# Designing an antibody Fv against arsenate reductase

The target is arsenate reductase: MTVTIYHNPACGTSRTVLGMIQDAGITPEIVLYLKTPPSREKLEELVKQTGLTPRGLLRQKGALYEELGLANEDISDEAILDAMAAHPELINRPIVVTPLGACLCRPKELVLEILPKP

The starting Fv, numbered sequentially along each chain: VH: EVQLVQSGAEVKKPGASVKVSCKASGYTFNGDMIHWVRQAPGQGLEWIGGIVAMFDETKYRQKFQGRVTMTADTSTSTVYMELSSLRSEDTAVYYCARLGEYIRKGGKLTHLDVWGQGTLVTVSS VL: DVQVTQSPSSLSASVGDRVTITCRSSQSLLESDGHNELSWYLHKPGKAPQLLIYEASNRASGVPDRFSGSGSGTDFTLTISSLQPEDFATYYCMQDYDEPFTFGQGTKVEIK

Modelled complex:
Amino acid sequence: MTVTIYHNPACGTSRTVLGMIQDAGITPEIVLYLKTPPSREKLEELVKQTGLTPRGLLRQKGALYEELGLANEDISDEAILDAMAAHPELINRPIVVTPLGACLCRPKELVLEILPKP
Amino acid sequence: EVQLVQSGAEVKKPGASVKVSCKASGYTFNGDMIHWVRQAPGQGLEWIGGIVAMFDETKYRQKFQGRVTMTADTSTSTVYMELSSLRSEDTAVYYCARLGEYIRKGGKLTHLDVWGQGTLVTVSS
Amino acid sequence: DVQVTQSPSSLSASVGDRVTITCRSSQSLLESDGHNELSWYLHKPGKAPQLLIYEASNRASGVPDRFSGSGSGTDFTLTISSLQPEDFATYYCMQDYDEPFTFGQGTKVEIK
């Protein structure tokens, strides 16, 4: 089973979800998205696969989020995608993709819906 | 059973460094973080930082930035915390811990901490 | 940094008493996923800290039912419904909402 996690090792939720995938007996492909940023096209694909909006995939806290004024609801989806592509720290995490679906695993238990049942 | 076993007590002079080891048994390091927490005499618990051995990812409390270094040797399942330029205020018991770990038991998620036994570091002239 | 402050710093109680300890955070600990990132620990001299409550209200594995946690946002409470002899210890809240993780100053529960 092919499983990909867009992972930040410094994030507790991201570490927990990785552990849940490993506990299911799966060795996932791990994308350290802060070091190997997804392309703009990949971000668009992830938005589609998760069923979220670009704002739904946006990490809505932190110094850069505030500096760029991203709380403003008038900011377009295209501008949000551009911001995440330019600044990967703005991408919320972890994002998990499996043959069963894709989710932003917040809360972490959502990953269980796209992993095989034990 | 997962255990964290720390190195023994140390006595140091001001200005020296100390390196405390924390060896995991019952598992090998994966994507989790090993945290370091200390308690000085008569004081509360204080988080120092942590290391994710698999990715060599470290995070330090600002107060310790520049004086603390955390490293890992995955071949021996051991992490280390080194604190330099020691002062008398660094006298404390130092703990390593896995905090907030997910464990699947009977299909239910639970949180379980694993703590080392603690290492007393005494800084005196 | 996110600060957490406990009250009281100490208390005296008898076996069987109901004990409440409060923890106040300098900012909301409620994450966007609906979880409050606040834990409660028990600590005895010569022993490692023991997790009692995680995510404000969930008992850790093996923790007796007499321990309960409540609260959300900035105000949290640990309750021991009927104090037992083994419960005389120092209690800490800890936030793991944002790094650095921080502990409250502790509440020492002493036998009356």
């Amino acid at each position: 089973m092919t499983v990909t996690i867009y992972h930040n090792p410094a994030c507790g939720t991201s570490r927990t979800v990785l552990g849940m995938i490993q506990d299911a007996g799966i060795t996932p492909e791990i994308v350290l998205y802060l070091k190997t940023p997804p392309s703009r096209e990949k971000l668009e694909e992830l938005v589609k696969q998760t069923g979220l909006t670009p704002r739904g995939l946006l990490r809505q806290k932190g110094a850069l989020y505030e500096e760029l004024g991203l709380a403003n609801e008038d900011i377009s989806d295209e501008a949000i995608l551009d911001a995440m592509a330019a600044h990967p720290e703005l991408i919320n995490r972890p994002i998990v993709v499996t043959p069963l679906g894709a989710c932003l695993c917040r809360p972490k238990e959502l990953v269980l819906e796209i992993l095989p049942k034990p | 059973e997962v255990q964290l076993v720390q190195s023994g007590a140390e006595v140091k002079k001001p200005g020296a460094s100390v390196k405390v080891s924390c060896k995991a048994s019952g598992y090998t390091f994966n994507g989790d973080m090993i945290h370091w927490v200390r308690q000085a005499p008569g004081q509360g618990l204080e988080w120092i930082g942590g290391i994710v051995a698999m990715f060599d990812e470290t995070k330090y409390r600002q107060k310790f930035q520049g004086r603390v270094t955390m490293t890992a040797d995955t071949s021996t399942s051991t992490v280390y915390m080194e604190l330099s330029s020691l002062r008398s205020e660094d006298t404390a018991v130092y703990y390593c811990a896995r905090l907030g770990e997910y464990i699947r038991k009977g299909g239910k998620l639970t949180h379980l901490d694993v703590w080392g036994q603690g290492t007393l570091v005494t800084v005196s002239s | 940094d996110v600060q957490v402050t406990q009250s009281p710093s100490s208390l005296s109680a008898s076996v069987g008493d109901r004990v409440t300890i409060t923890c106040r955070s300098s900012q909301s600990l409620l994450e966007s996923d609906g979880h409050n990132e606040l834990s409660w620990y028990l600590h005895k001299p010569g022993k490692a800290p023991q997790l009692l409550i995680y995510e404000a209200s969930n008992r850790a594995s093996g923790v007796p039912d007499r321990f309960s946690g409540s609260g959300s946002g900035t105000d949290f409470t640990l309750t021991i419904s009927s104090l037992q002899p083994e419960d005389f210890a120092t209690y800490y809240c800890m936030q793991d909402y944002d790094e650095p993780f921080t502990f409250g100053q502790g509440t020492k529960v002493e036998i009356k």

Everything said here about structures and binding is computationally predicted rather than measured.

## CDR-H3 and CDR-L1

VH Arg104 only grazes target Met20, Asp23 and Leu112. What does VH R104V do?

Prediction: The calculation favors it, and it becomes the running best. Val104 rests against target Gly19, Met20 and Asp23, suggesting that this helix face suits a compact nonpolar side chain better than a long, charged one.

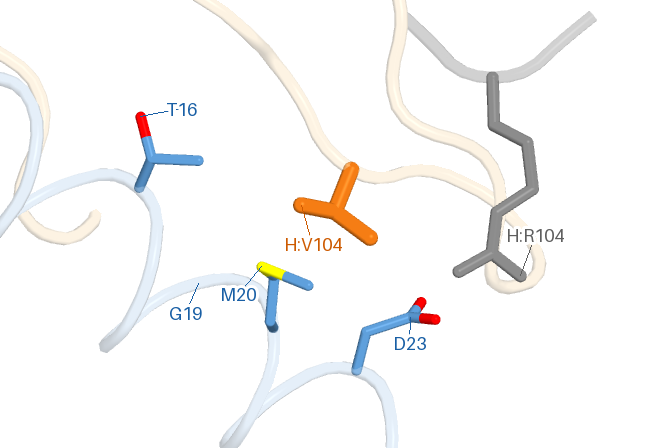
VH R104V beside target Thr16, Gly19, Met20 and Asp23, with the old side chain gray, the new one orange and target residues blue. Here and below, any dashes link polar atoms that lie close in one sampled model; the discussion ignores those that don't recur across predictions.

VH Tyr102 lies against target Thr16 and Lys108, and VH Val104 against target Gly19, Met20 and Asp23. How does VH Y102D with VH V104D fare?

Prediction: This is a large predicted loss. Neither aspartate holds a contact, and VH Glu101 loses its salt bridge to target Arg15. Burying carboxylates here is probably costly, though the two changes cannot be separated.

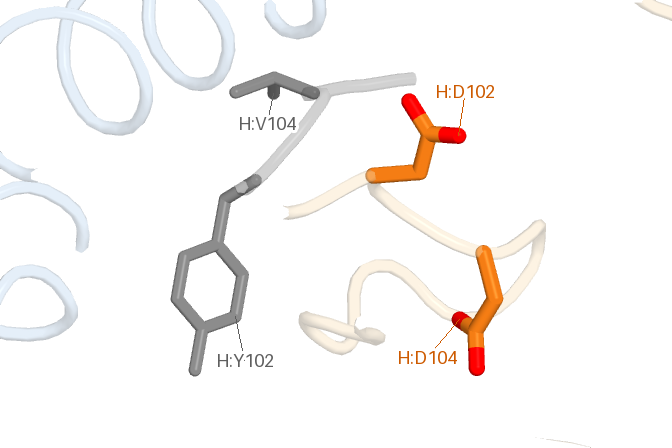
VH Y102D and V104D, with the previous binder overlaid on the new pose.

VH Gly106 brushes target Asp23, while VL Glu31 forms salt bridges with target Lys61 and Arg106. What follows from VH G106H plus VL E31W?

Prediction: The calculation strongly disfavors the pair and finds no reliable binding arrangement. Tryptophan cannot replace the charge pairing, and histidine may strain the loop; either could be responsible.

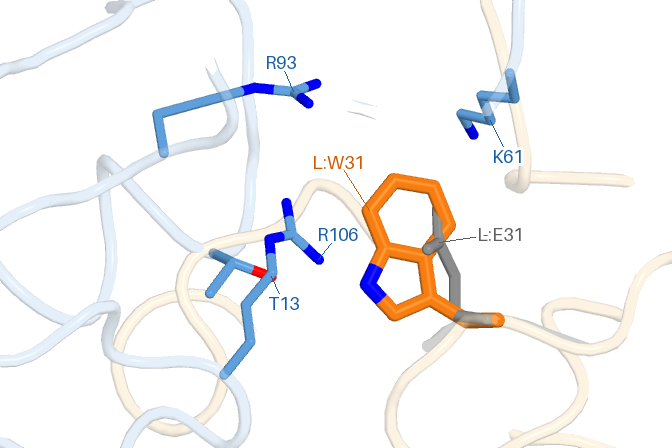
VL E31W, overlaid on the earlier pose, with target Thr13, Lys61, Arg93 and Arg106.

## Around target Arg15

VH Met33 leans on target Arg15. What happens with VH M33D?

Prediction: Predicted binding is sharply reduced, and the Fv cannot be placed with confidence. A nearby arginine does not guarantee a salt bridge: aspartate may lack the reach and nonpolar surface of methionine.

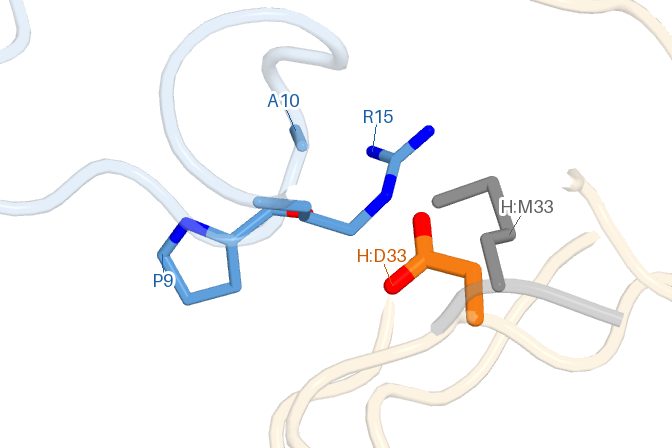
VH M33D with target Pro9, Ala10 and Arg15.

VH Glu101 forms a salt bridge with target Arg15. What is the effect of VH E101D?

Prediction: Predicted binding is essentially unchanged, and the running best keeps glutamate. The shorter aspartate scarcely reaches target Arg15, which suggests that this bridge contributes little here.

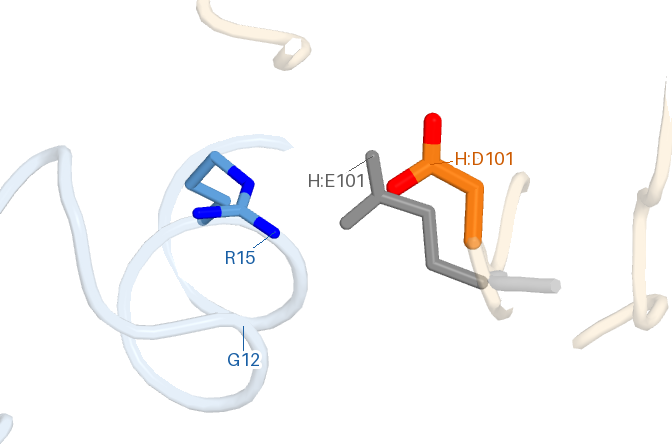
VH E101D with target Gly12 and Arg15.

## Contacts with target Pro9, Asp23 and Lys61

VH Val52 sits against target Pro9, and the backbone of VH Gly107 hydrogen-bonds to target Asp23. How does VH V52Y with VH G107K compare?

Prediction: The variant is heavily disfavored by the calculation, with no dependable pose. Tyrosine may crowd the proline, or lysine may disturb a backbone shape that glycine allows.

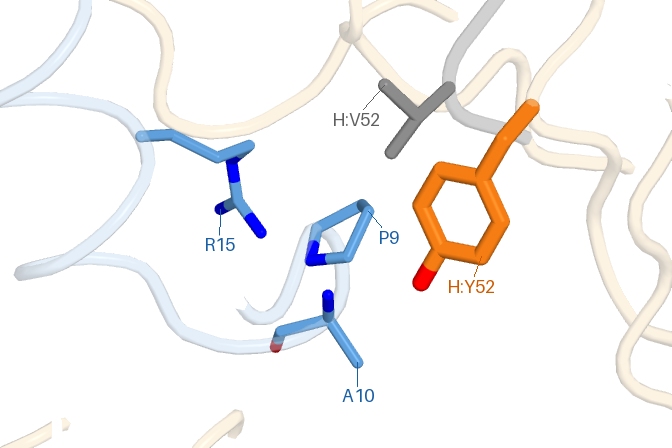
VH V52Y with target Pro9, Ala10 and Arg15.

With VH Gly107 bonded to target Asp23 and VL Glu31 paired with target Lys61 and Arg106, what do VH G107I and VL E31A do together?

Prediction: A large predicted loss follows, and neither new residue keeps a stable contact. VH Ile103 replaces VH Val104 against target Met20, while VH Glu101 loses its bridge to target Arg15 and VH Tyr102 leaves target Lys108. A distorted CDR-H3 and the missing VL charge are both plausible causes.

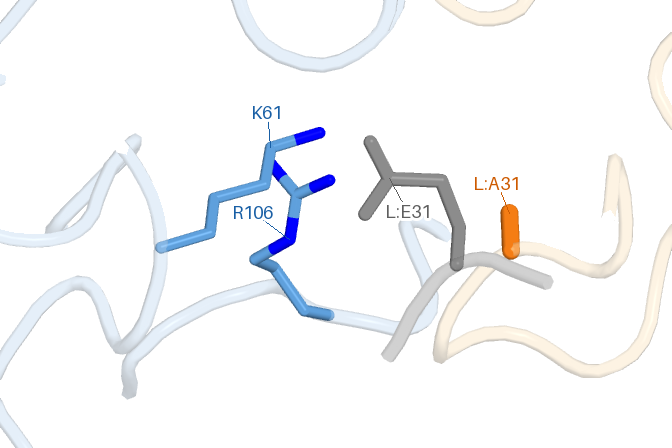
VL E31A with target Lys61 and Arg106.

VH Val52 meets target Pro9 with a short, branched side chain. What comes of VH V52L alone?

Prediction: Predicted binding is greatly reduced. Leucine touches target Pro9 and Leu32, but the pose shifts. VL Asp33 and Glu55 gain salt bridges to target Arg106 and Lys108 respectively, while VH Glu57 leaves target Pro9 and VH Glu101 loses its bridge to target Arg15. The extra bulk seems to displace the Fv at a cost the new contacts do not repay.

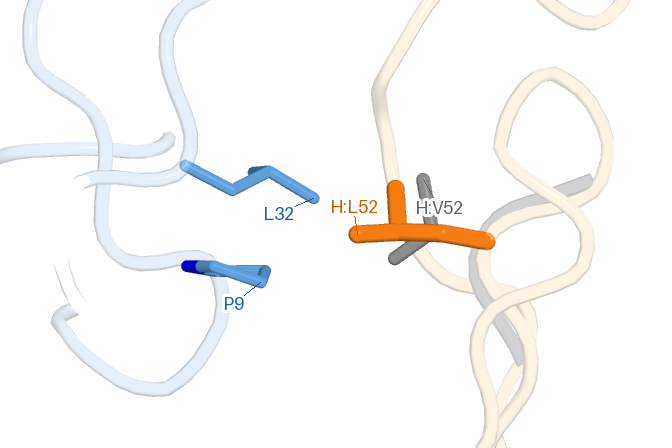
VH V52L with target Pro9 and Leu32, the previous binder overlaid on the new pose.

## CDR-H1 and CDR-H2

VH Asp32 makes only glancing contact with target Arg15. How does VH D32G fare?

Prediction: It is disfavored by the calculation. Glycine still skims target Arg15, VH Glu57 gains contact with target Ala10, and the VH Val104 backbone bonds to target Asp23. These contacts do not explain the loss.

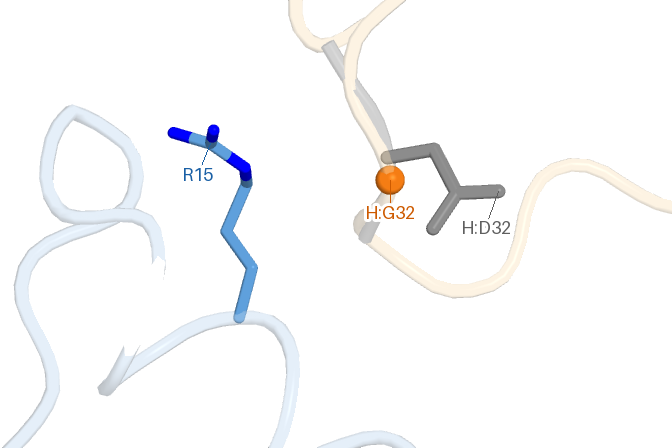
VH D32G with target Arg15.

What if VH V52F puts a ring where VH Val52 touches target Pro9?

Prediction: The predicted loss is large, and no trustworthy pose emerges. Together with the leucine and tyrosine variants, this points to little room beyond valine.

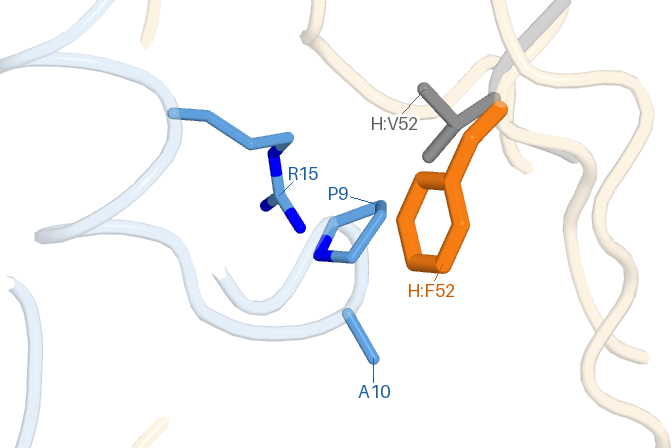
VH V52F, overlaid on the earlier pose, with target Pro9, Ala10 and Arg15.

## VH Tyr102 and the interface rim

VH Tyr102 contacts target Thr16 and Lys108. What happens when VH Y102F removes its hydroxyl?

Prediction: The calculation is about neutral, so tyrosine stays. Phenylalanine touches the same residues, implying that the ring does the work.

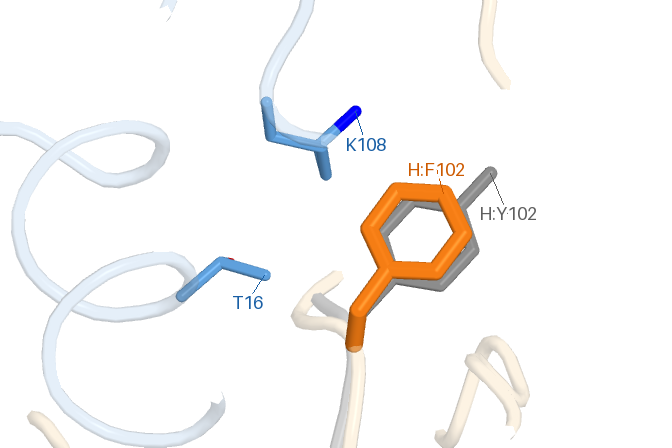
VH Y102F with target Thr16 and Lys108.

VH Met54 lightly touches target Gln22 and Ile30, as VL Ser32 does target Arg106. What results from VH M54Y plus VL S32Y?

Prediction: Predicted binding is reduced. VH Tyr54 finds no lasting partner, VL Tyr32 only grazes target Arg106, and VH Val104 loses target Met20. The rings apparently add bulk without useful packing.

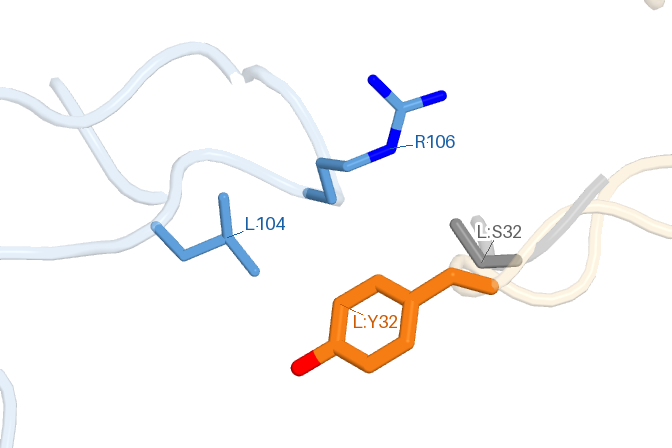
VL S32Y with target Leu104 and Arg106.

VH Asp32 skims target Arg15, and VH Tyr102 rests on target Thr16 and Lys108. How do VH D32Y and VH Y102E fare together?

Prediction: The calculation strongly disfavors them and leaves the pose uncertain. Both variants with an acid at VH 102 fare badly, consistent with a need for the ring, but each carries a second change.

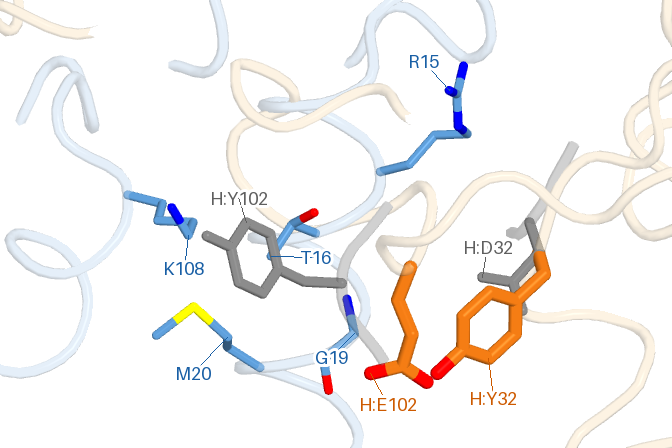
VH D32Y and Y102E, overlaid on the earlier pose, with target Arg15, Thr16, Gly19, Met20 and Lys108.

## The helix-facing VH loops and CDR-L3

VH Gly31 hardly reaches target Arg15, and VL Phe101 has no consistent target contact. What does VH G31N with VL F101Y do?

Prediction: This is a predicted gain, and both changes join the running best. VH Asn31 settles against target Leu18, while VL Tyr101 remains without a stable contact. The added packing is a plausible reason, but neither change is tested alone.

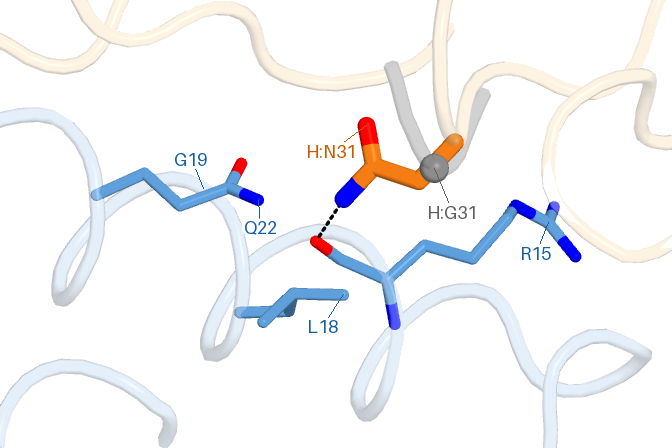
VH G31N with target Arg15, Leu18, Gly19 and Gln22.

VH Val104 covers target Gly19, Met20 and Asp23, and the VH Gly106 backbone now hydrogen-bonds to that aspartate. What about VH V104T with VH G106Y?

Prediction: The pair is disfavored by the calculation. Neither new residue holds the target, VH Tyr102 loses its packing, and VH Glu101 swaps target Arg15 for target Thr16 and Lys108. Added polarity at VH 104 or bulk at VH 106 may rearrange the loop.

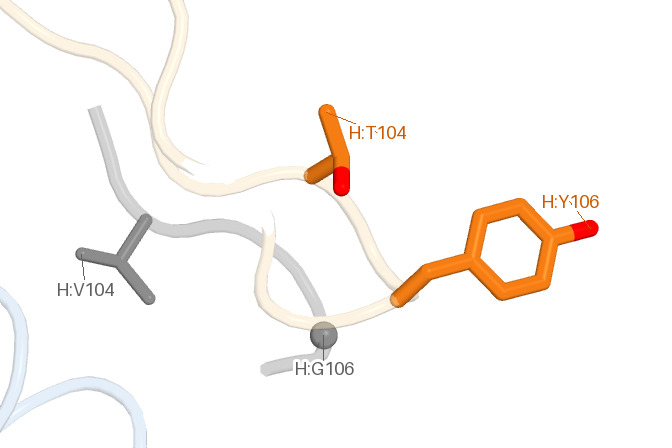
VH V104T and G106Y, with the previous binder overlaid on the new pose.

VH Glu101 pairs with target Arg15, whereas VL Pro100 makes no regular target contact. How does VH E101D fare alongside VL P100L?

Prediction: Predicted binding is improved, and both changes are kept. VH Asp101 retains the salt bridge, and VL Leu100 makes no persistent contact. Elsewhere, the VL Leu30 backbone hydrogen-bonds to target Lys61, VL Ser32 to target Asn92, and VL Asp33 forms a salt bridge with target Arg106. Since VH E101D alone is neutral in an earlier background, replacing the proline may help indirectly by letting the VL loops settle, although no variant isolates it.

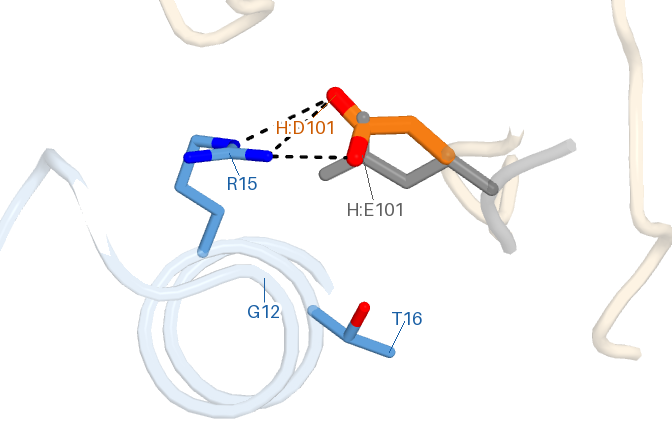
VH E101D with target Gly12, Arg15 and Thr16.

## The whole interface

The overall best, strongly favored over the start by the calculation, carries VH G31N, E101D and R104V with VL P100L and F101Y: VH: EVQLVQSGAEVKKPGASVKVSCKASGYTFNNDMIHWVRQAPGQGLEWIGGIVAMFDETKYRQKFQGRVTMTADTSTSTVYMELSSLRSEDTAVYYCARLGDYIVKGGKLTHLDVWGQGTLVTVSS VL: DVQVTQSPSSLSASVGDRVTITCRSSQSLLESDGHNELSWYLHKPGKAPQLLIYEASNRASGVPDRFSGSGSGTDFTLTISSLQPEDFATYYCMQDYDELYTFGQGTKVEIK

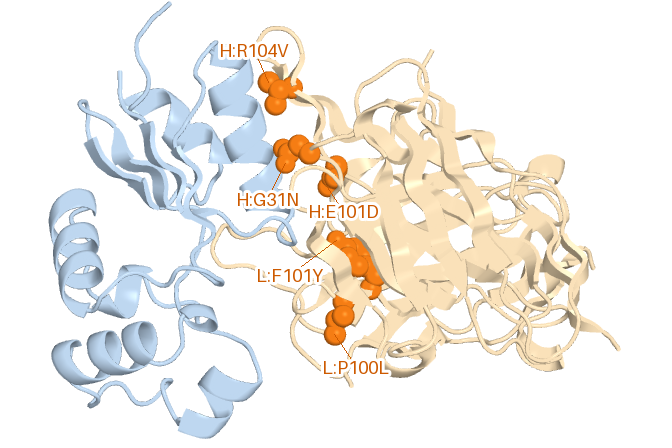
The final complex, target pale blue and binder pale orange, with side chains that differ from the start as orange spheres.

The predictions favor closely fitted packing from VH. They prefer a compact nonpolar residue at VH 104 against target Gly19 and Met20, an aromatic ring at VH 102 against target Thr16 and Lys108, valine at VH 52 against target Pro9, and methionine over aspartate at VH 33. In the confidently modelled final interface, VH Asn31 touches target Leu18 and bonds to the backbone of target Arg15. VH Phe55, never varied, covers target His7, Pro9, Leu18, Ile30 and Leu32.

Around this packing, the favored design meets basic residues with acids. Either acid serves at VH 101 near target Arg15. VL Glu31 pairs with target Lys61 and Arg106, while the unvaried VL Asp33, Asp98 and Glu99 pair with target Arg106, Arg59 and Arg93 respectively.

The predictions argue against enlarging VH Val52, placing aspartate at VH 33 or trimming VH Asp32 to glycine. On the weaker evidence of paired changes, they also discourage acids at VH 102, polar residues at VH 104, tyrosines at VH 54 and VL 32, and replacing VH Gly106, VH Gly107 or VL Glu31.